# A nanobody against the helical face of SoxR

A lone phenylalanine marks this site, set among alanines on a helix, with arginines to one side and aliphatic residues to the other. The target is SoxR, a redox-sensitive transcriptional activator, here from the Terrabacteria group. Every structure and binding effect below was computed, and none was measured.

Target sequence: MPQIPEKIHELTVGQVAARSGAAVSALHFYESKGLISSRRTAGNQRRYSRDTLRRVAFVRAAQRVGIPLATIRAALAELPEERTP

Starting nanobody: QVQLVETGGGLVQPGGSLRLSCAASGFTFNIFGAGWARQVPGKGLEWVSYIMTETVTLYQDSVKGRFTISRDNAKSTVYLQMNSLKPEDTAVYYCATFTYDDENDSLTISWGQGTQVTVSS

Backbone model:
Amino acid sequence: MPQIPEKIHELTVGQVAARSGAAVSALHFYESKGLISSRRTAGNQRRYSRDTLRRVAFVRAAQRVGIPLATIRAALAELPEERTP
Amino acid sequence: QVQLVETGGGLVQPGGSLRLSCAASGFTFNIFGAGWARQVPGKGLEWVSYIMTETVTLYQDSVKGRFTISRDNAKSTVYLQMNSLKPEDTAVYYCATFTYDDENDSLTISWGQGTQVTVSS
């Protein structure tokens, strides 16, 4: 049951996993390496922006073309906090 | 559909320069940007440089300081300025871009047909 569909712009880790095809463990790994980020709710649960789906897809694709993970992380770390439409 | 056309390859002497261009049609670059990979004779494909924003750029260590990637969003074009070229830079250079489809949560990698760069006396 969608609770607030007009205001929902954030995803749980399970929703990111289901939509991106990445395992939850892979998403935790990416976050631990600074490739994606989350915010915490008042209940201390992780929430990810919709832009996270695009970032996960990029990380996976960039790894496939041979860009090292450390290089991907360094580039993503130089970006300011993303504002996405 | 996205089409990528590379230009600017050719034969150049060691120490020389070339500027590669990659023009995209049917598409404007997004935050995932575009980049270059090269196929060195007798070896696999290796990445060279990638640009996400005009200020967020990536370079393979062997080209850092010699190559500069840039983009012109109004022309939907990505450039690779290659200076101080060495014989080991000889390769077919391919432009690549990543396009994310929000509707299907999928990412597509599009490749150009490649342009030959030969660095030789």

Numbering is sequential along each chain, without an antibody scheme. Each round edited the parent, meaning the best design so far. Edited residues are the binder's, and the residues they contact are SoxR's.

## Phe58 and the alanine patch of SoxR

Round 1 made Met52Tyr + Asp102Glu. Met52 in CDR2 had rested on SoxR's Phe58, and Asp102 in CDR3 had formed a salt bridge with Arg54. The pair lowered predicted affinity relative to the parent. No reliable placement emerged, so contacts could not explain the loss, though a rigid ring may fit poorly where methionine could bend.

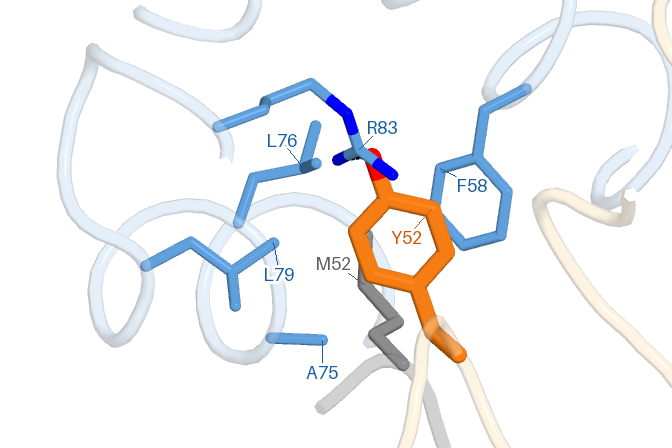
Met52Tyr near Phe58, Ala75 and Leu79, with the old side chain gray, the new one orange and target residues blue. Here and below, any dashes link polar atoms that lie close in one sampled model; some don't hold up in repeat predictions, and the text doesn't count them.

Round 2 made Ala34Thr + Thr57Lys + Leu107Ala. Only Leu107 had a steady contact, with Ala57. The complex was predicted to be tighter, and this variant became the parent. Ala107 just grazed Ala57, the other edited residues stayed clear, and the binder's Phe98 lost Ala62. The contacts did not explain the gain, but a smaller residue may let CDR3 settle against the helix.

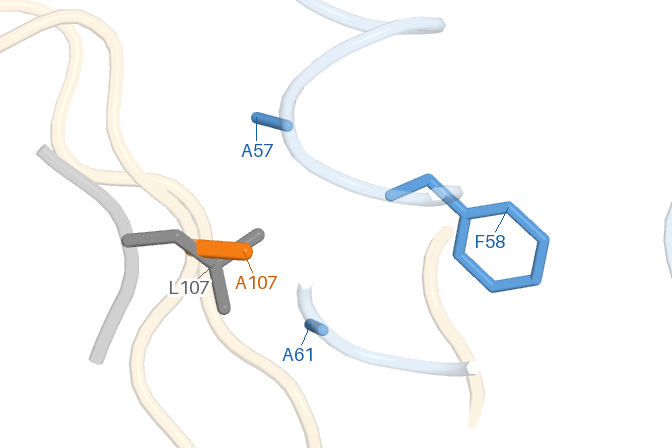
Leu107Ala beside the target's Ala57, Phe58 and Ala61.

Round 3 made Phe98Ile + Ile109Val in CDR3. Phe98 had touched Phe58 and Ala61, and Ile109 had touched Ala61. Afterwards, the binder was predicted to bind tighter, and both edits were kept. Ile98 added Ala62 and Val109 added Val65, suggesting that compact branched side chains suit this shallow, nonpolar patch.

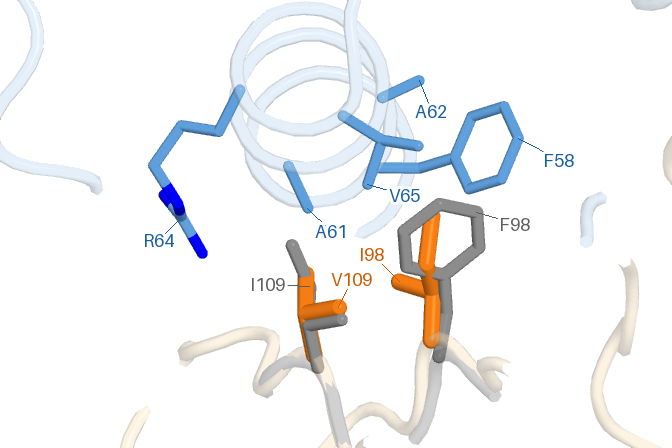
Phe98Ile + Ile109Val against the target's Phe58, Ala61, Ala62 and Val65.

## CDR3 and the flanking arginines

Round 4 made Ile98Val + Asp105Asn + Ser106Lys. Ile98 had covered Phe58, Ala61 and Ala62, Asp105 had paired with Arg19, and Ser106 had brushed Ala57. The modelled bond with the target was weaker than the parent's. Val98 retained only Ala61, while Lys106 still brushed Ala57. Asn105 reached Leu53 and hydrogen-bonded to Arg19 but could not form a salt bridge. Lost coverage and lost charge were both plausible costs.

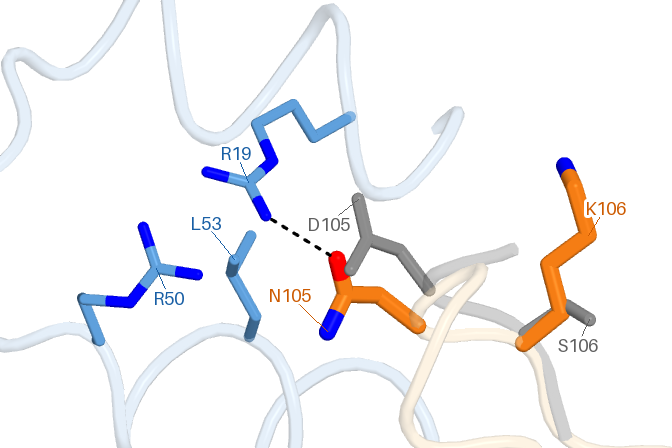
Asp105Asn + Ser106Lys near the target's Arg19, Arg50 and Leu53.

Round 5 made Tyr50Val + Leu58Ala + Tyr100Glu + Val109Gly. Tyr50 had met Phe58, and Leu58 had met Thr71 and Ala75. Tyr100 had lain across Leu53, Arg54 and Ala57, and Val109 across Ala61 and Val65. The variant showed reduced predicted binding. The pose shifted, and Glu100 formed salt bridges with Arg54 and Arg83. Val50 kept Phe58, but Ala58 only skimmed Thr71 and Gly109 lost contact. The new charge pairs apparently could not repay the lost nonpolar surface.

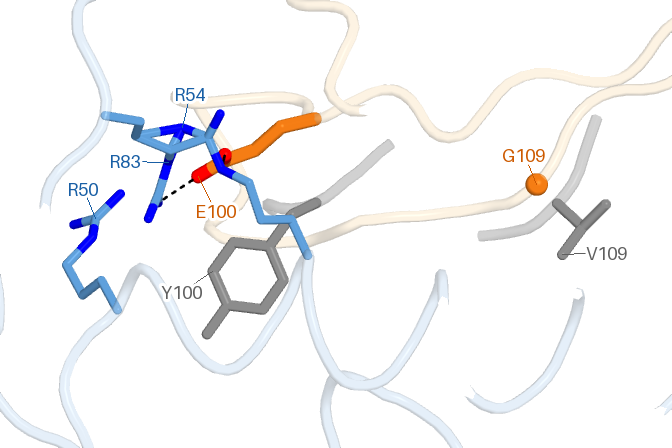
Tyr100Glu + Val109Gly with the target's Arg50, Arg54 and Arg83, the old binder laid onto the new pose.

Round 6 made Ile98Phe + Asp105Gly, replacing the isoleucine on the alanine patch and the partner of Arg19. The binder was predicted to hold on more loosely than the parent. Phe98 kept the isoleucine's contacts and added Val65, while Gly105 made only glancing contacts, pointing to the missing salt bridge as a likely cost.

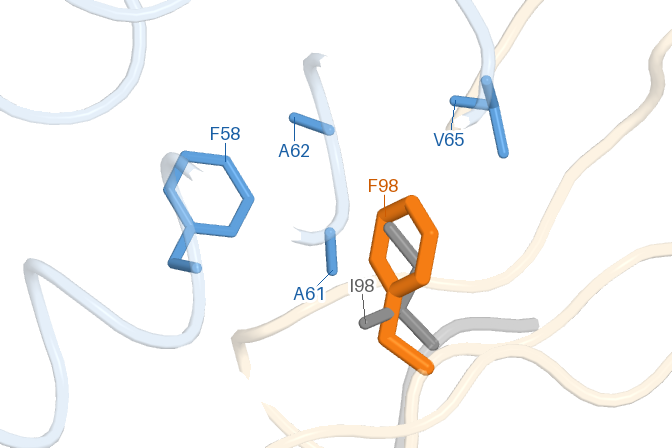
Ile98Phe against the target's Phe58, Ala61, Ala62 and Val65.

Round 7 made Ile98Phe + Asp105Trp at those same contact points. Against the parent, predicted affinity fell. Phe98 gained Val65 but left Phe58, and Trp105 lay against Arg19 and Leu53. Bulk seemed no substitute for charge, although the accompanying phenylalanine prevented a clean comparison.

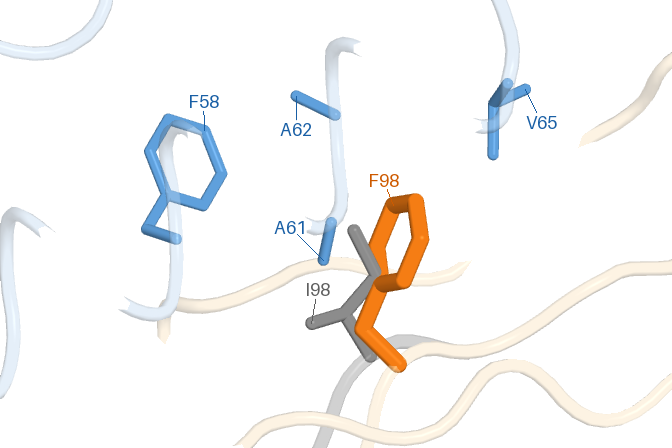
Ile98Phe beside the target's Phe58, Ala61, Ala62 and Val65.

Round 8 made Tyr50Arg + Tyr100His + Ala107Thr. Tyr50 had touched Phe58, Tyr100 had spanned Leu53, Arg54 and Ala57, and Ala107 had sat on Ala57. The complex was predicted to be far looser than the parent's, and no dependable pose was found. Putting a positive charge beside a hydrophobic patch and shrinking the ring at 100 may both have contributed.

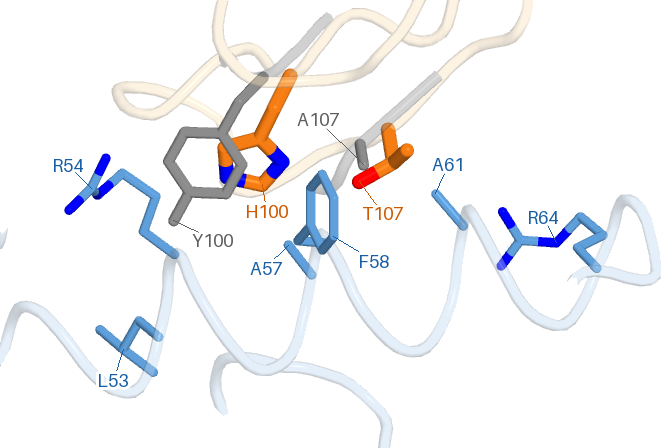
Ala107Thr + Tyr100His near the target's Leu53, Arg54, Ala57 and Ala61.

Round 9 made Thr55Ser + Ile98Pro + Ala107Val + Val109Thr. Thr55 had grazed Glu78, and the others had lined the helix from Ala57 to Val65. The binder was expected to bind much more loosely, and the model could not place it with confidence. Proline may have distorted CDR3, valine crowded Ala57, or threonine's hydroxyl suited the nonpolar patch poorly.

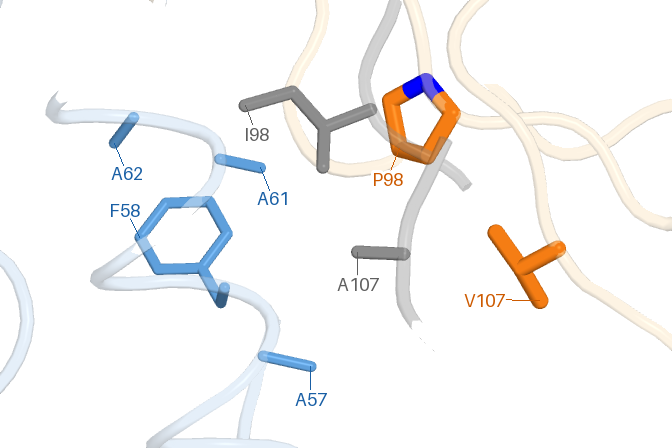
Ala107Val + Ile98Pro near the target's Ala57, Phe58, Ala61 and Ala62, the variant laid onto the earlier design's pose.

## The CDR2 flank and the CDR3 tip

Round 10 made Met52Ile + Leu58Arg. Met52 had reached Phe58, Leu79 and Pro85, and Leu58 had covered Thr71 and Ala75. The computed bond was much weaker than the parent's. Ile52 lost Pro85. Arg58 left Ala75 but gained a salt bridge with Glu78 and a hydrogen bond to the Ala74 backbone. Such polar contacts may not repay the cost of stripping water from a charged group.

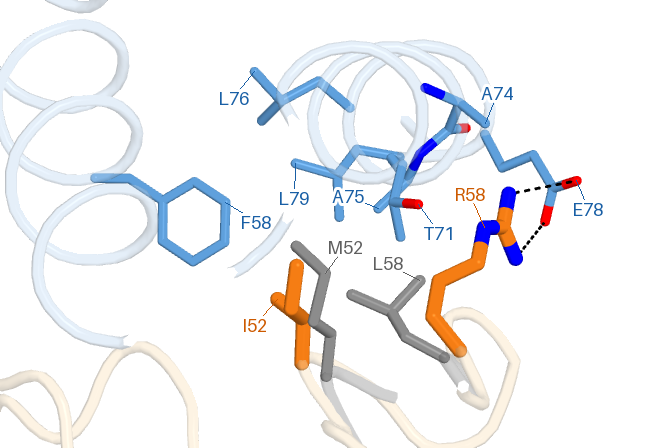
Met52Ile + Leu58Arg among the target's Phe58, Thr71, Ala74, Glu78 and Leu79.

Round 11 made Met52Tyr + Asp102Ser + Asp105Tyr. Met52 had touched Phe58, Leu79 and Pro85, and the aspartates had paired with Arg54 and Arg19, respectively. The variant showed sharply reduced predicted binding. Tyr52 kept only Leu79, Ser102 had no steady partner, and Tyr105 met Leu53 and hydrogen-bonded to Arg50. Giving up the salt bridges together with the Phe58 contact probably explained the drop.

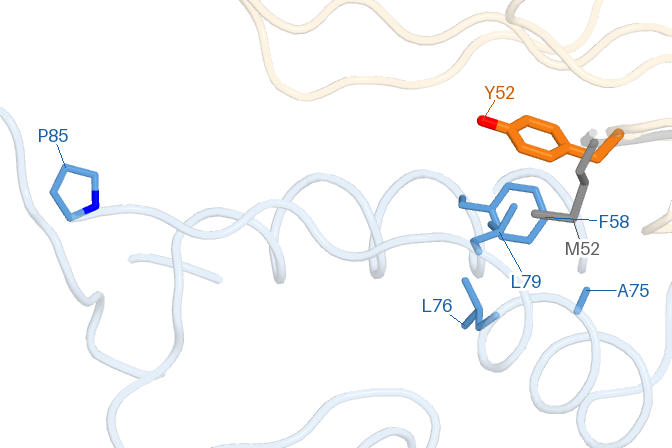
Met52Tyr near the target's Phe58, Leu79 and Pro85.

Round 12 made Phe32Val + Met52Leu + Asn104Gly + Ser106Thr. Phe32 in CDR1 and Asn104 had lacked steady contacts, Met52 had lain as before, and Ser106 had brushed Ala57. The binder was predicted to hold on more tightly, and all four edits were carried forward. Val32 touched Pro85, Leu52 kept only Phe58, Gly104 skimmed the helix and Thr106 met Ser20. The binder's Tyr100 gained a hydrogen bond to the Arg54 backbone, and its Tyr50 moved from Phe58 to Val65 and Ile67. Glycine may have let the loop lie closer, but no edit was isolated.

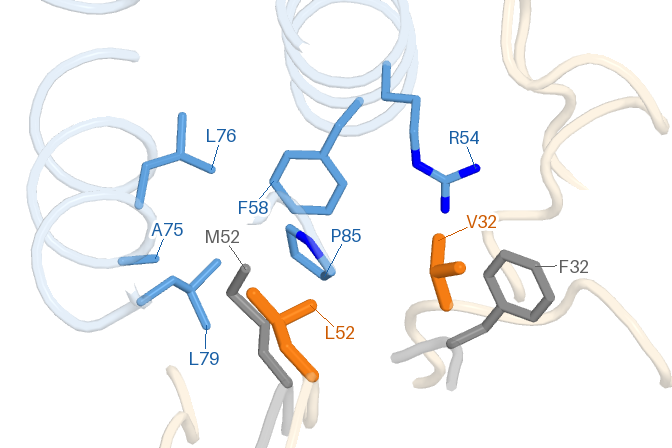
Met52Leu + Phe32Val around the target's Phe58, Leu79 and Pro85.

Round 13 made Gly33Ala + Glu103Ser. Gly33 had no steady contact, and the Glu103 backbone had hydrogen-bonded to Arg50. The pair raised predicted affinity and passed into the parent. Ala33 grazed Phe58, and Ser103 lost the Arg50 bond. Elsewhere, the binder's Tyr50 hydrogen-bonded to the Val65 backbone and its Val56 regained Glu78, so the benefit may have been indirect.

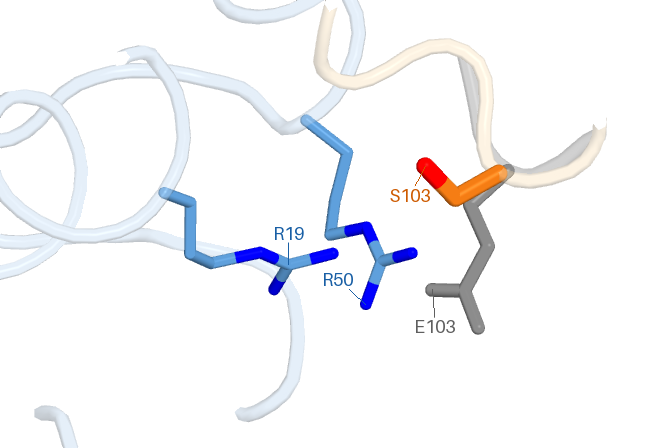
Glu103Ser near the target's Arg19 and Arg50.

## Binder position 52 and the helix face

Round 14 made Leu52Ala + Gly104Ser + Ala107Asp + Val109Met. Leu52 had rested on Phe58, Gly104 had skimmed Leu53, Arg54 and Ala57, Ala107 had met Ala57, and Val109 had covered Ala61, Arg64 and Val65. The modelled complex was much looser than the parent's. No credible pose remained to inspect, but a carboxylate facing an alanine was one plausible penalty.

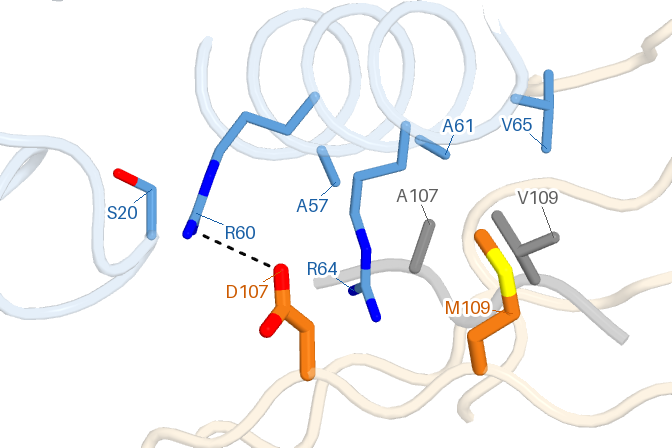
Val109Met + Ala107Asp near the target's Ala57, Ala61, Arg64 and Val65.

Round 15 made Leu52Tyr + Glu54Pro + Thr99Ser + Gly104Arg. Of these, only Leu52, on Phe58, and Gly104, lightly on the helix, had touched SoxR. Afterwards, the binder was predicted to bind far more loosely. Tyr52 kept Phe58, and the other three made no steady contact. The binder's Tyr100 lost its hydrogen bond and its Thr106 left Ser20, suggesting that the CDR3 tip had been disturbed.

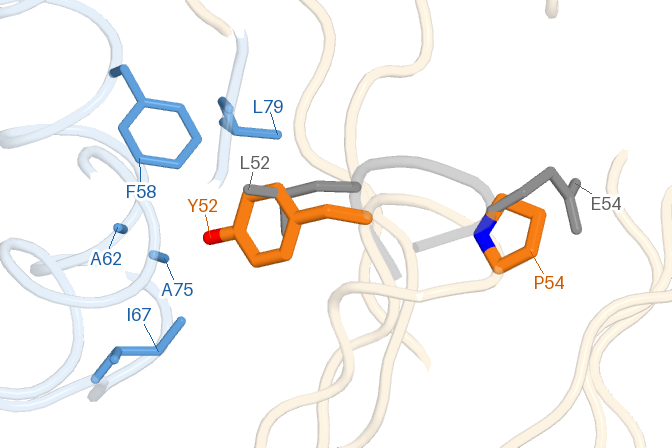
Leu52Tyr + Glu54Pro near the target's Phe58, Ala75 and Leu79.

Round 16 made Leu52Phe + Leu58Thr + Thr106Ile + Val109Pro. Leu52 had met Phe58, Leu58 had covered Ile67, Thr71 and Ala75, Thr106 had met Ser20, and Val109 had spanned Ala61 to Val65. The modelled bond was weaker than the parent's. Phe52 added Ala75, but Thr58 kept only Thr71, Ile106 left Ser20 and Pro109 left Ala61. The scattered losses probably outweighed the ring's extra reach.

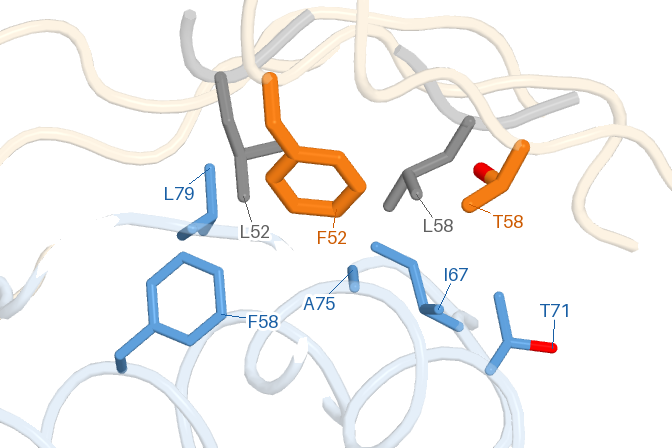
Leu52Phe + Leu58Thr among the target's Phe58, Ile67, Thr71 and Ala75.

Round 17 made Leu52Val + Gly104Glu + Asp105Trp, replacing residues that had touched Phe58, skimmed the helix and paired with Arg19, respectively. The variant showed reduced predicted binding. Val52 lost Phe58, Glu104 only brushed Arg19, and Trp105 lay on Arg19, Arg50 and Leu53. The binder's Tyr100 again lost its hydrogen bond. The new acid apparently could not stand in for Asp105.

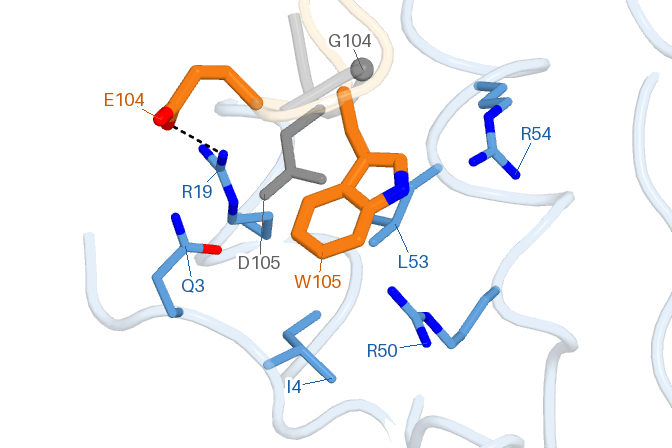
Asp105Trp + Gly104Glu near the target's Arg19, Arg50, Leu53 and Arg54.

## The whole interface

The best design came from round 13 and combined the edits of rounds 2, 3, 12 and 13. It was predicted to bind far better than the start, with a confidently modelled interface.

Final nanobody: QVQLVETGGGLVQPGGSLRLSCAASGFTFNIVATGWARQVPGKGLEWVSYILTETVKLYQDSVKGRFTISRDNAKSTVYLQMNSLKPEDTAVYYCATITYDDSGDTATVSWGQGTQVTVSS

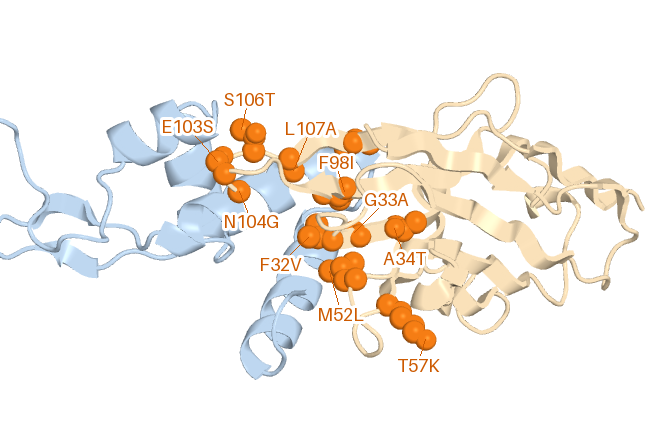
The final complex, with the target pale blue, the binder pale orange and side chains that differ from the start as orange spheres.

The predictions favor compact nonpolar side chains along SoxR's helix from Ala57 to Val65, supplied by the binder's Ile98, Ala107 and Val109, with its Val32 and Leu52 against the target's Phe58. The binder's Trp47, Val56, Leu58 and Trp111 extend that nonpolar cover between SoxR's Val65 and Leu79. Its Tyr50 and Tyr100 combine packing with hydrogen bonds to the target's backbone at Val65 and Arg54. At the CDR3 tip, the predictions favor Gly104, Thr106 and a negative charge at 105 facing SoxR's Arg19.

They disfavor aromatic or very short residues at binder position 52, anything larger than alanine at 107, loss of Asp105, and trading nonpolar cover for new salt bridges. Because edits always came in groups, these preferences remain inferences.